# A helical minibinder against a fasciclin from Oscillatoriales

The binder covers a patch of strands, loops and short helices on its target, a fasciclin from Oscillatoriales. Exposed leucines and backbone lie at the center of this surface, with charged side chains around them. The binder is a 90-residue protein with four helices.

Target sequence: MDNLLNIVTHAGCFKTLLMALETASLVELLQAPGSYTILAPTDEAFVNIPANLINAWMEEIPKIKKIIRYHIILGDIRANDFLKLNVVETLEGSTIAVNTSNGIKVNDAKVIKADIIAENGVVHIIDKVLIPEGI

Starting binder: MEEELTPEDIEELKDLARRAARFYEEHPEKGSYYAGGVRAAAELDGELGILPLYNALRLLARSPELREEAERHAELFRKLERAFERVRER

In silico complex, binder last:
């Protein structure tokens, strides 16, 4: 069974996310023993953000760290578990709203594929990048 | 001048996280999806470990069953929160 990093690396649709994880120095977390939930925006999710803004975030390390930490949740939160939740706390420290009335939405992003199980957590693929306040 | 977390403080925080993990393992209806993450947070070191450790201990403080335990360590939690905010800002 693959770890979280293997899943993100080998899927082929998370190139921008992987670059951001490397820049934020969070690659080791995805390999470590543990239990994390990754809300993983696809490369297509990043297309809606101006390239110059993405580049600015990569150059301002605290910003990219803040953004990426906002996609990481402590624990093994599967699709079925989201039905029990209205909010989740992120590694960044602020919260994400959960709405399960029509599929699963996390803030304004849809979970388009859920429950990709890793040995150290779970990946849910989302269709928009999550942006914490203050960015 | 704010006090920094000592190595002894960190070990006490990790011990609290391990106790919280045991609680979720023994009471899966209370939130079993947190147990593995909370346990693993106790084993990370350095700056990388401050974020998940703070997350894990916030869960302890929010749980009605564990809140009294969290309150007995309020000063330690304030030190951890200050450390978290420094890491969060970087």
């Amino acid at each position: 069974m693959d770890n979280l990093l293997n899943i993100v690396t080998h899927a082929g649709c998370f190139k921008t996310l992987l670059m951001a994880l490397e820049t934020a120095s969070l690659v080791e977390l995805l390999q470590a023993p543990g239990s994390y939930t990754i809300l993983a925006p696809t490369d297509e999710a990043f297309v809606n953000i101006p390239a110059n803004l993405i580049n600015a975030w990569m150059e301002e390390i605290p910003k990219i760290k803040k953004i990426i930490r906002y996609h990481i949740i402590l624990g093994d939160i599967r699709a079925n578990d989201f039905l029990k939740l209205n909010v989740v706390e992120t590694l960044e420290g602020s919260t994400i709203a959960v709405n399960t009335s029509n599929g699963i939405k996390v803030n304004d992003a849809k979970v388009i594929k859920a429950d990709i199980i890793a040995e150290n957590g779970v990946v849910h693929i989302i269709d928009k990048v999550l942006i914490p306040e203050g960015i | 001048m704010e006090e920094e977390l000592t190595p002894e403080d960190i070990e006490e925080l990790k011990d609290l996280a391990r106790r919280a993990a045991r609680f979720y393992e023994e009471h899966p209806e209370k939130g079993s999806y947190y147990a593995g993450g909370v346990r693993a947070a106790a084993e990370l070191d350095g700056e990388l470990g401050i974020l998940p450790l703070y997350n894990a201990l916030r869960l302890l403080a929010r749980s009605p069953e564990l809140r009294e335990e969290a309150e007995r360590h309020a000063e330690l939690f304030r030190k951890l929160e200050r450390a978290f905010e420094r890491v969060r800002e970087r």

Nothing here is measured: the structures are modelled, and every effect on binding is a computed judgment of the interface. Each variant is compared with the template, the best design so far, from which it is made. Mutations are always in the binder.

## The charged rim and the central leucines

What follows from L51I in helix 3 with R88Y in helix 4?

Prediction: The pair is predicted to destabilize the complex. In the template, L51 packs against target R69 and L91. R88, although near the like-charged target K66, forms a salt bridge with target E92 and hydrogen-bonds to its backbone. Tyrosine gives up the charge and isoleucine branches closer to the backbone, but the variant has no reliable placement to show which matters.

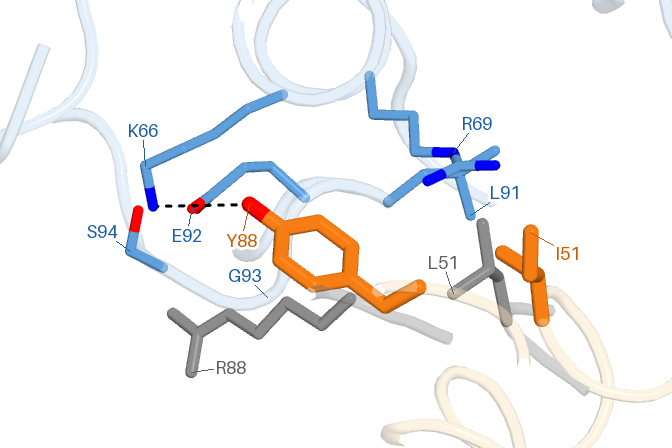
R88Y and L51I near target K66, R69, L91 and E92, with old side chains gray, new ones orange and target residues blue. Here and below, any dashes link polar atoms that lie close in one sampled model; the description keeps to bonds found in a majority of the models.

How does helix 3 respond to L48D with R62K?

Prediction: The calculation is essentially indifferent, so the template stays. K62 keeps arginine's salt bridge to target E89. D48 loses leucine's packing on target L29, and binder N55 loses its hydrogen bond to the backbone of target T90. Those contacts seem dispensable here, unless the lysine offsets their loss.

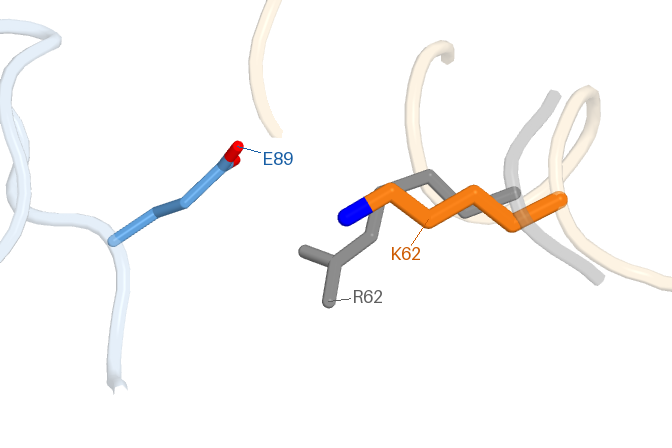
R62K beside target E89.

What about G37L in helix 2 with R62Y?

Prediction: This variant is strongly disfavored by the calculation. G37 lies just against target S35, L74 and G75, where leucine may not fit, and tyrosine cannot reproduce the salt bridge from R62 to target E89. Either could explain why the model finds no dependable binding mode.

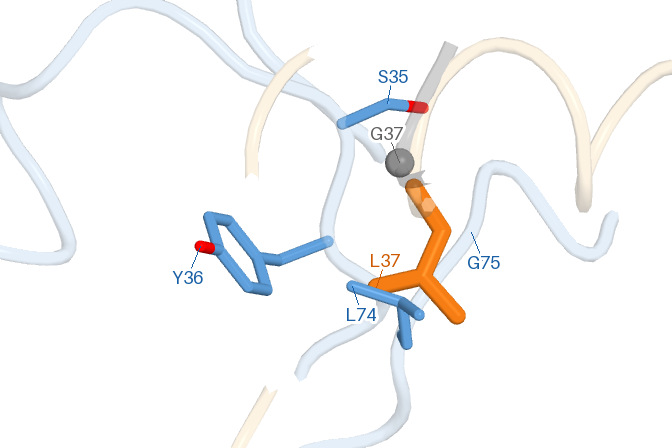
G37L, overlaid on the template's pose, with target S35, Y36, L74 and G75.

What does A56D do alone in helix 3?

Prediction: It is predicted to destabilize the complex greatly. A56 only brushes target L74, and the variant's placement is uncertain. Aspartate probably brings extra bulk and a poorly solvated charge into a tight, nonpolar spot.

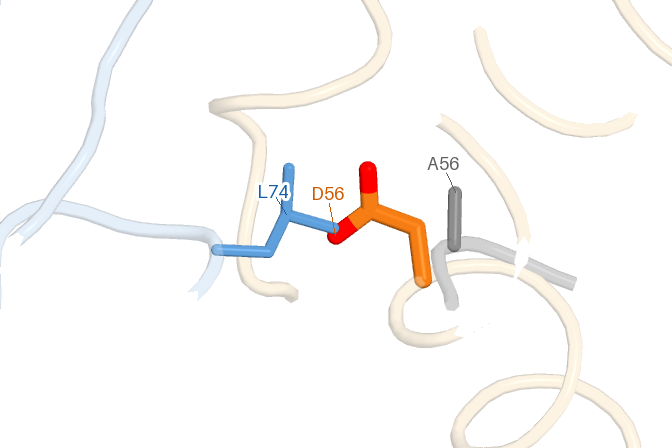
A56D, overlaid on the template's pose, beside target L74.

## Helices 2 and 3 along the target's loops and strands

How does A40G in helix 2 fare with L44M in the following loop?

Prediction: The calculation strongly favors the pair, which enters the template. A40 packs on target G34, whereas G40 only grazes target P33 and G34. L44 skims target L29, A32 and Y36, whereas M44 settles onto A32.

Binder P52 also shifts from target L91 to Y36. Binder R58 gains packing on target E89 and a hydrogen bond to the backbone of target G93, while binder N55 loses its bond to target T90. A smaller residue and a more flexible one may together let the binder reseat, but neither can be credited alone.

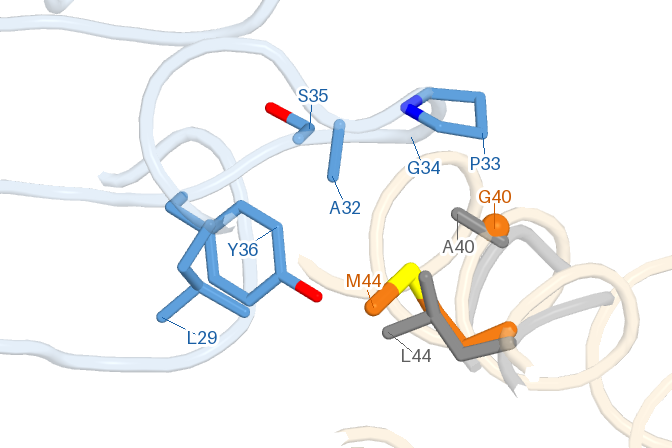
L44M and A40G with target L29, A32, P33, G34 and Y36.

What is the effect of Y33S with G36P, both in helix 2?

Prediction: A large destabilization is predicted. S33 retains tyrosine's backbone hydrogen bond to target D76 and its packing on target I77 and D81. G36 lightly touches target G34 and S35, while P36 packs on target D76. Binder Y34 and P52 gain contacts, and binder R58 loses its packing on target E89. These changes hardly explain the result; proline may strain the helix, or serine may bury too little surface.

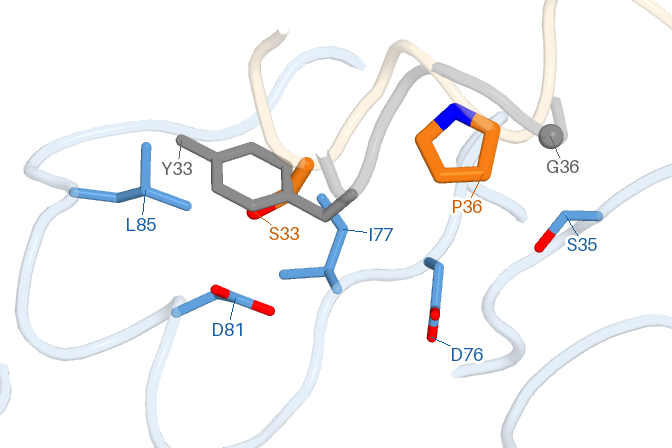
Y33S and G36P near target S35, D76, I77, D81 and L85.

What happens when N55Q accompanies R62K in helix 3?

Prediction: The pair is predicted to stabilize the complex, and both mutations are carried forward. N55 packs on target L74 and L91. Longer by one methylene, Q55 keeps that packing, reaches target E89, and hydrogen-bonds to both E89 and the backbone of target T90. K62 preserves the salt bridge to E89. Binder L48 gains packing on target L29, while binder R58 loses its bond to target G93. Glutamine's reach is the likelier cause, though it is not tested alone.

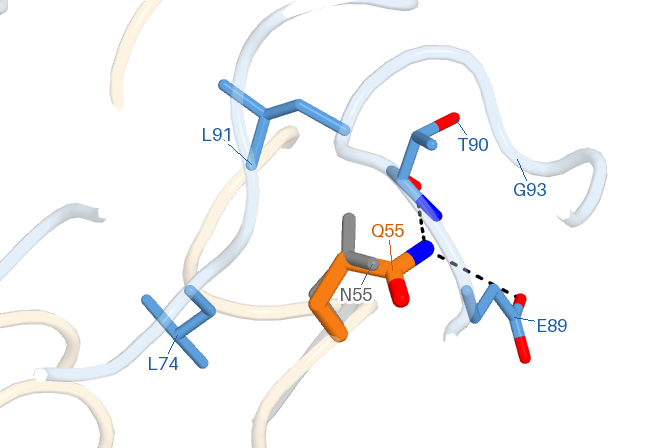
N55Q among target L74, E89, T90, L91 and G93.

How is L48H in helix 3 received with V87D in helix 4?

Prediction: The combination is heavily disfavored. L48 packs on target E28 and L29, but H48 just grazes E28. D87 exchanges valine's backbone hydrogen bond to target R69 for a salt bridge, and binder Q55 loses hold of target E89. Since the earlier variant with L48D is tolerated, suspicion leans toward V87D despite its new charge pair.

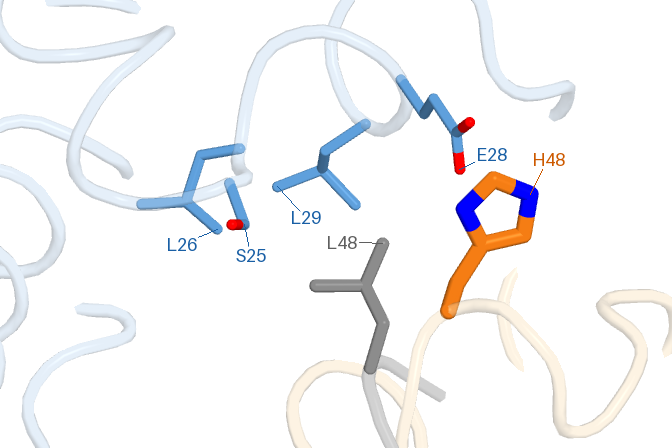
L48H beside target S25, L26, E28 and L29.

## Helix 1 and the faces of the other helices

What does Y24F do in helix 1?

Prediction: It is favored by the calculation and joins the template. Neither residue makes a persistent contact with the target, so the interface offers no explanation. Removing the hydroxyl may improve the binder's own packing.

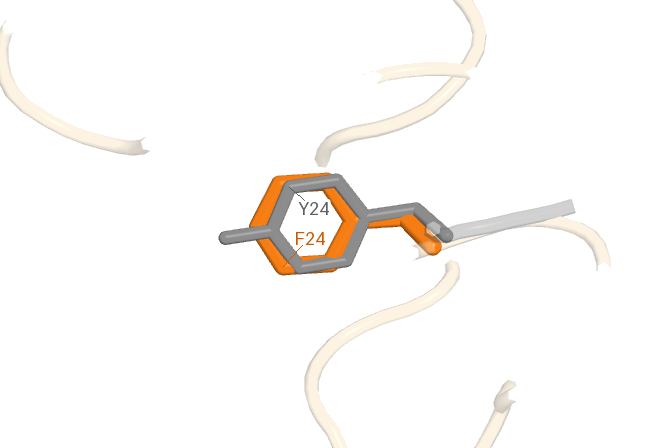
Y24F, with no target residue close enough to be drawn.

How does G37A combine with R88F?

Prediction: The complex is predicted to be much less stable, and the binder cannot be placed reliably. Alanine adds a methyl where G37 approaches target S35, L74 and G75. Phenylalanine removes the charge that pairs with target E92. Crowding and lost polar bonding are both plausible, and this variant cannot separate them.

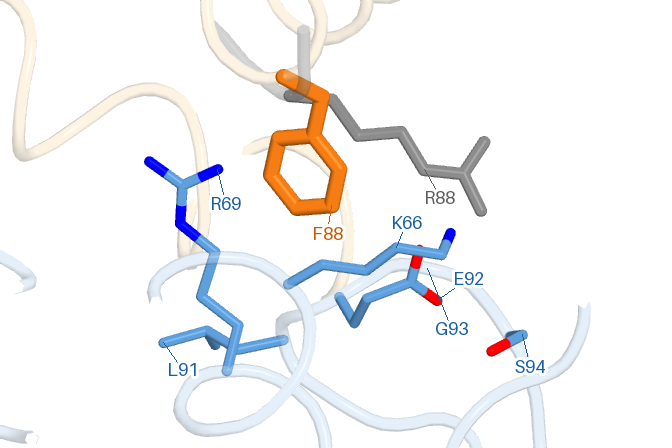
R88F, overlaid on the template's pose, near target K66, R69, L91 and E92.

What comes of A56R with L59G in helix 3?

Prediction: The calculation strongly disfavors them and yields no trustworthy pose. A56 and L59 both lightly touch target L74. Arginine, like aspartate earlier, puts a larger, charged group at position 56, which suggests that neither charge suits it. Glycine at 59 may also weaken the helix.

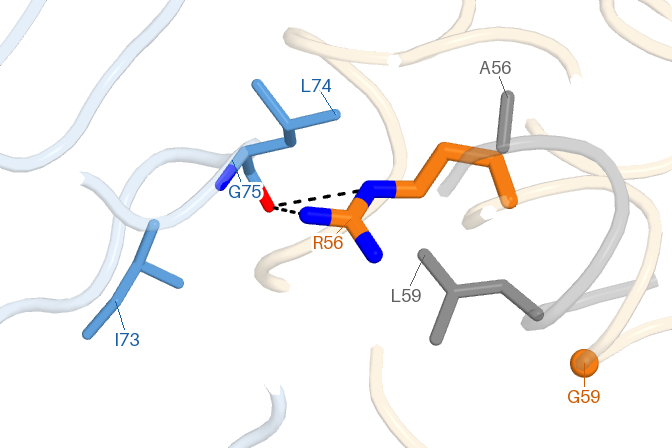
A56R and L59G near target I73, L74 and G75.

What if E43F in helix 2 is paired with R88Y?

Prediction: Substantial destabilization is expected, with an uncertain binding mode. E43 only skims target P33, whereas R88 bonds to target E92. Every variant with an aromatic ring at 88 is disfavored, which suggests that the arginine matters, although each carries a second mutation.

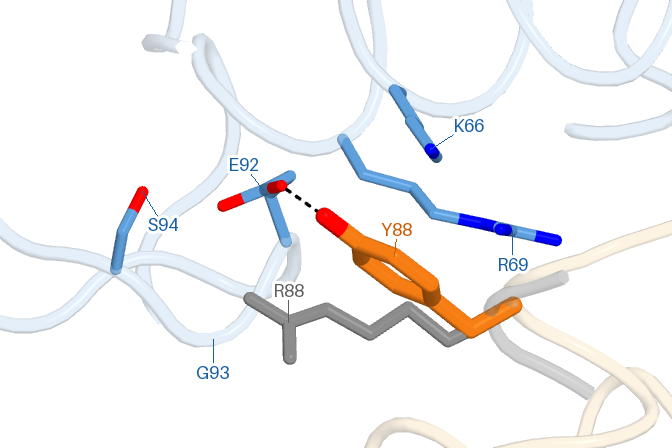
R88Y near target K66, R69, E92, G93 and S94.

## Helices 3 and 4 from target Y36 to G93

How do P52V in helix 3 and F84R in helix 4 fare together?

Prediction: They are predicted to destabilize the complex severely. P52 packs on target Y36 and F84 on target G93, while both replacements make only glancing contacts. Binder Y33 shifts its packing, Q55 leaves target L91, and K62 loses its salt bridge to target E89. The disturbance seems to spread beyond the mutated sites.

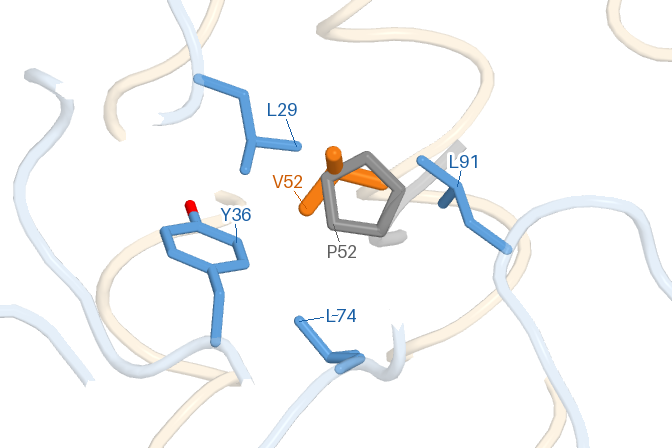
P52V with target L29, Y36, L74 and L91.

And P52V by itself?

Prediction: It too is strongly disfavored, so F84R is not needed for a large loss. V52 packs on target L74 in place of Y36. Binder G36 and G37 gain backbone hydrogen bonds to target S35, but binder Y33 leaves target I77, M44 moves from target A32 to L29, and Q55 loses its bond to target E89. Proline's compact ring probably sets how the helix sits.

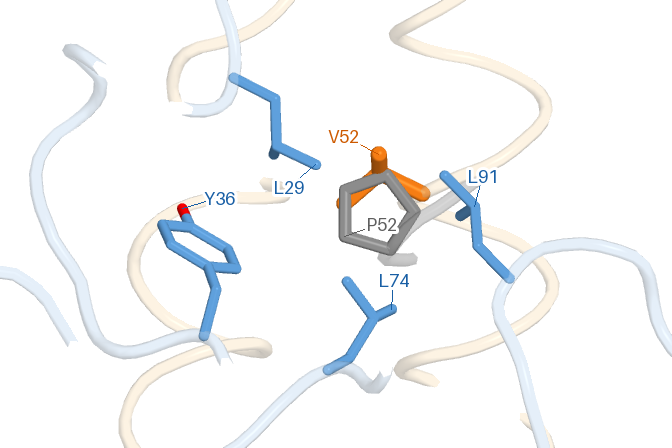
P52V as a single mutation, near target L29, Y36, L74 and L91.

What results from Q55N with F84Q?

Prediction: The calculation disfavors the pair. N55 still packs on target L74 and hydrogen-bonds to target E89, but gives up glutamine's other packing and its bond to the backbone of target T90. Q84 no longer rests on target G93. Binder V87 also loses its bond to target R69, and binder R88 its salt bridge to target E92. Both the shorter amide and the missing ring could contribute.

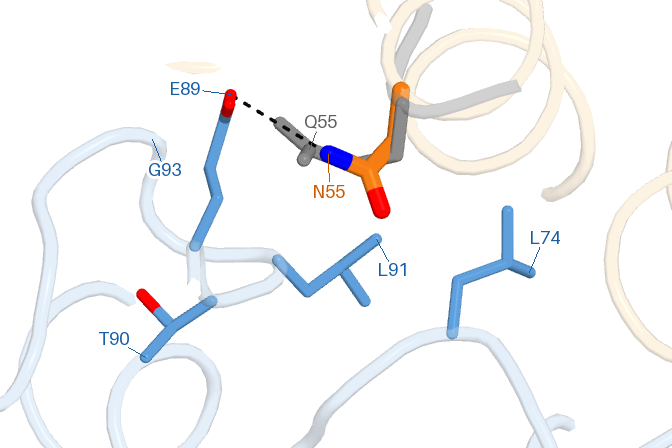
Q55N among target L74, E89, T90, L91 and G93.

What does V87A do alone in helix 4?

Prediction: It is predicted to destabilize the complex sharply. The backbone hydrogen bond to target R69 survives, but the bond from binder Q55 to target E89 disappears. The local contacts do not explain so large an effect. Valine's nonpolar bulk may brace the helices, which would also fit the result with V87D.

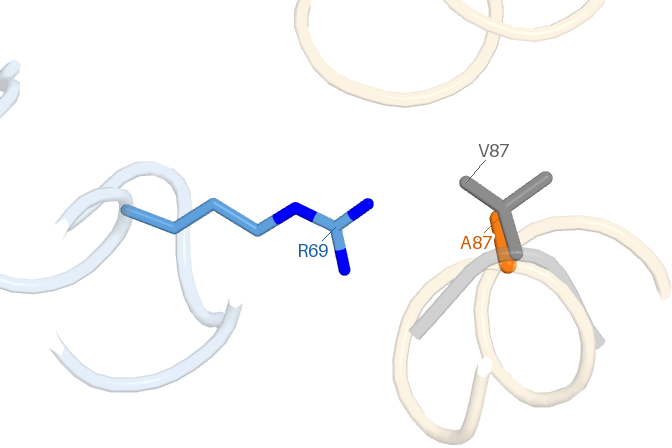
V87A beside target R69.

How does F84Y fare with R90E at the binder's C-terminus?

Prediction: This variant is strongly disfavored. Where F84 packs on target G93, Y84 merely brushes target L91, E92 and G93. E90, like R90, grazes target P62 and K65. Binder M44 gains packing on target L29, while Q55 loses its packing on target L74.

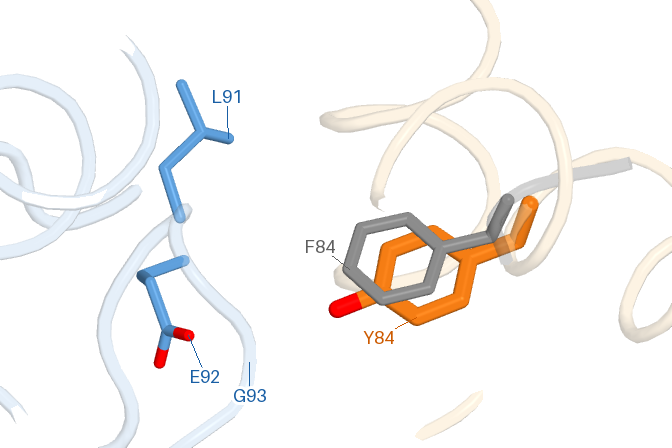
F84Y near target L91, E92 and G93.

And R90E by itself?

Prediction: Stability is predicted to be about unchanged, so the template stays. Where R90 grazes target P62 and K65, E90 makes a backbone hydrogen bond to K65, without evident benefit. This points to F84Y as the main liability in the preceding pair, perhaps because its hydroxyl keeps the ring from lying against target G93.

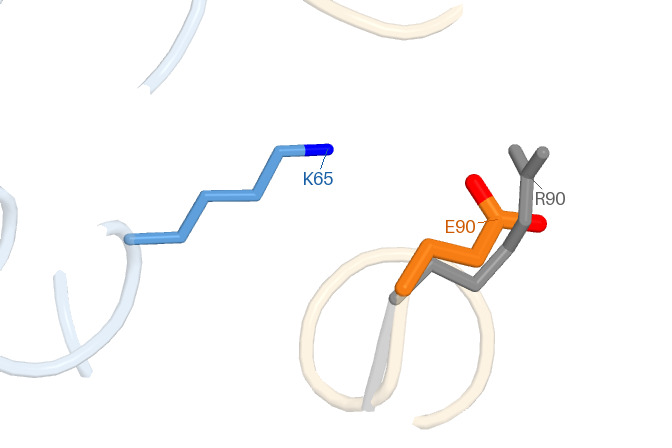
R90E beside target K65.

## The whole interface

The best design carries Y24F, A40G, L44M, N55Q and R62K. The calculation strongly favors it over the start, and its interface is predicted with confidence.

Final binder: MEEELTPEDIEELKDLARRAARFFEEHPEKGSYYAGGVRGAAEMDGELGILPLYQALRLLAKSPELREEAERHAELFRKLERAFERVRER

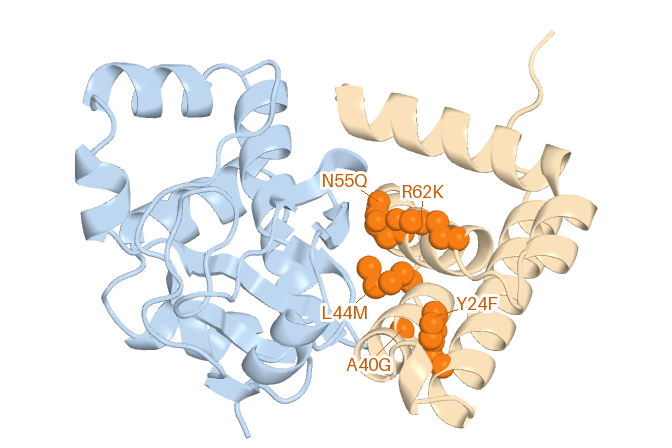
The final complex, with the target pale blue, the binder pale orange and side chains that differ from the start as orange spheres.

The predictions favor a binder that covers target L74 and L91 while meeting the glutamates beside them. Binder Q55 does both, with an amide long enough to bond to target E89 and the T90 backbone. Positive side chains at 58 and 62 pair with target E89, with arginine or lysine serving at 62, and binder R88 pairs with target E92.

Around that center, the favored design uses nonpolar shapes: L51 on target R69 and L91, P52 on target Y36, F84 on target G93, and valine at 87. Binder Y33 anchors the edge at target D76, I77 and D81. G40 with M44 suits the target loop around A32, and phenylalanine is preferred at 24, away from the interface.

The clearest predicted liabilities are aspartate at 56, valine at 52 and alanine at 87. Paired mutations also caution, less directly, against enlarging G37, placing a ring at 88, adding polarity at 84, or combining serine at 33 with proline at 36.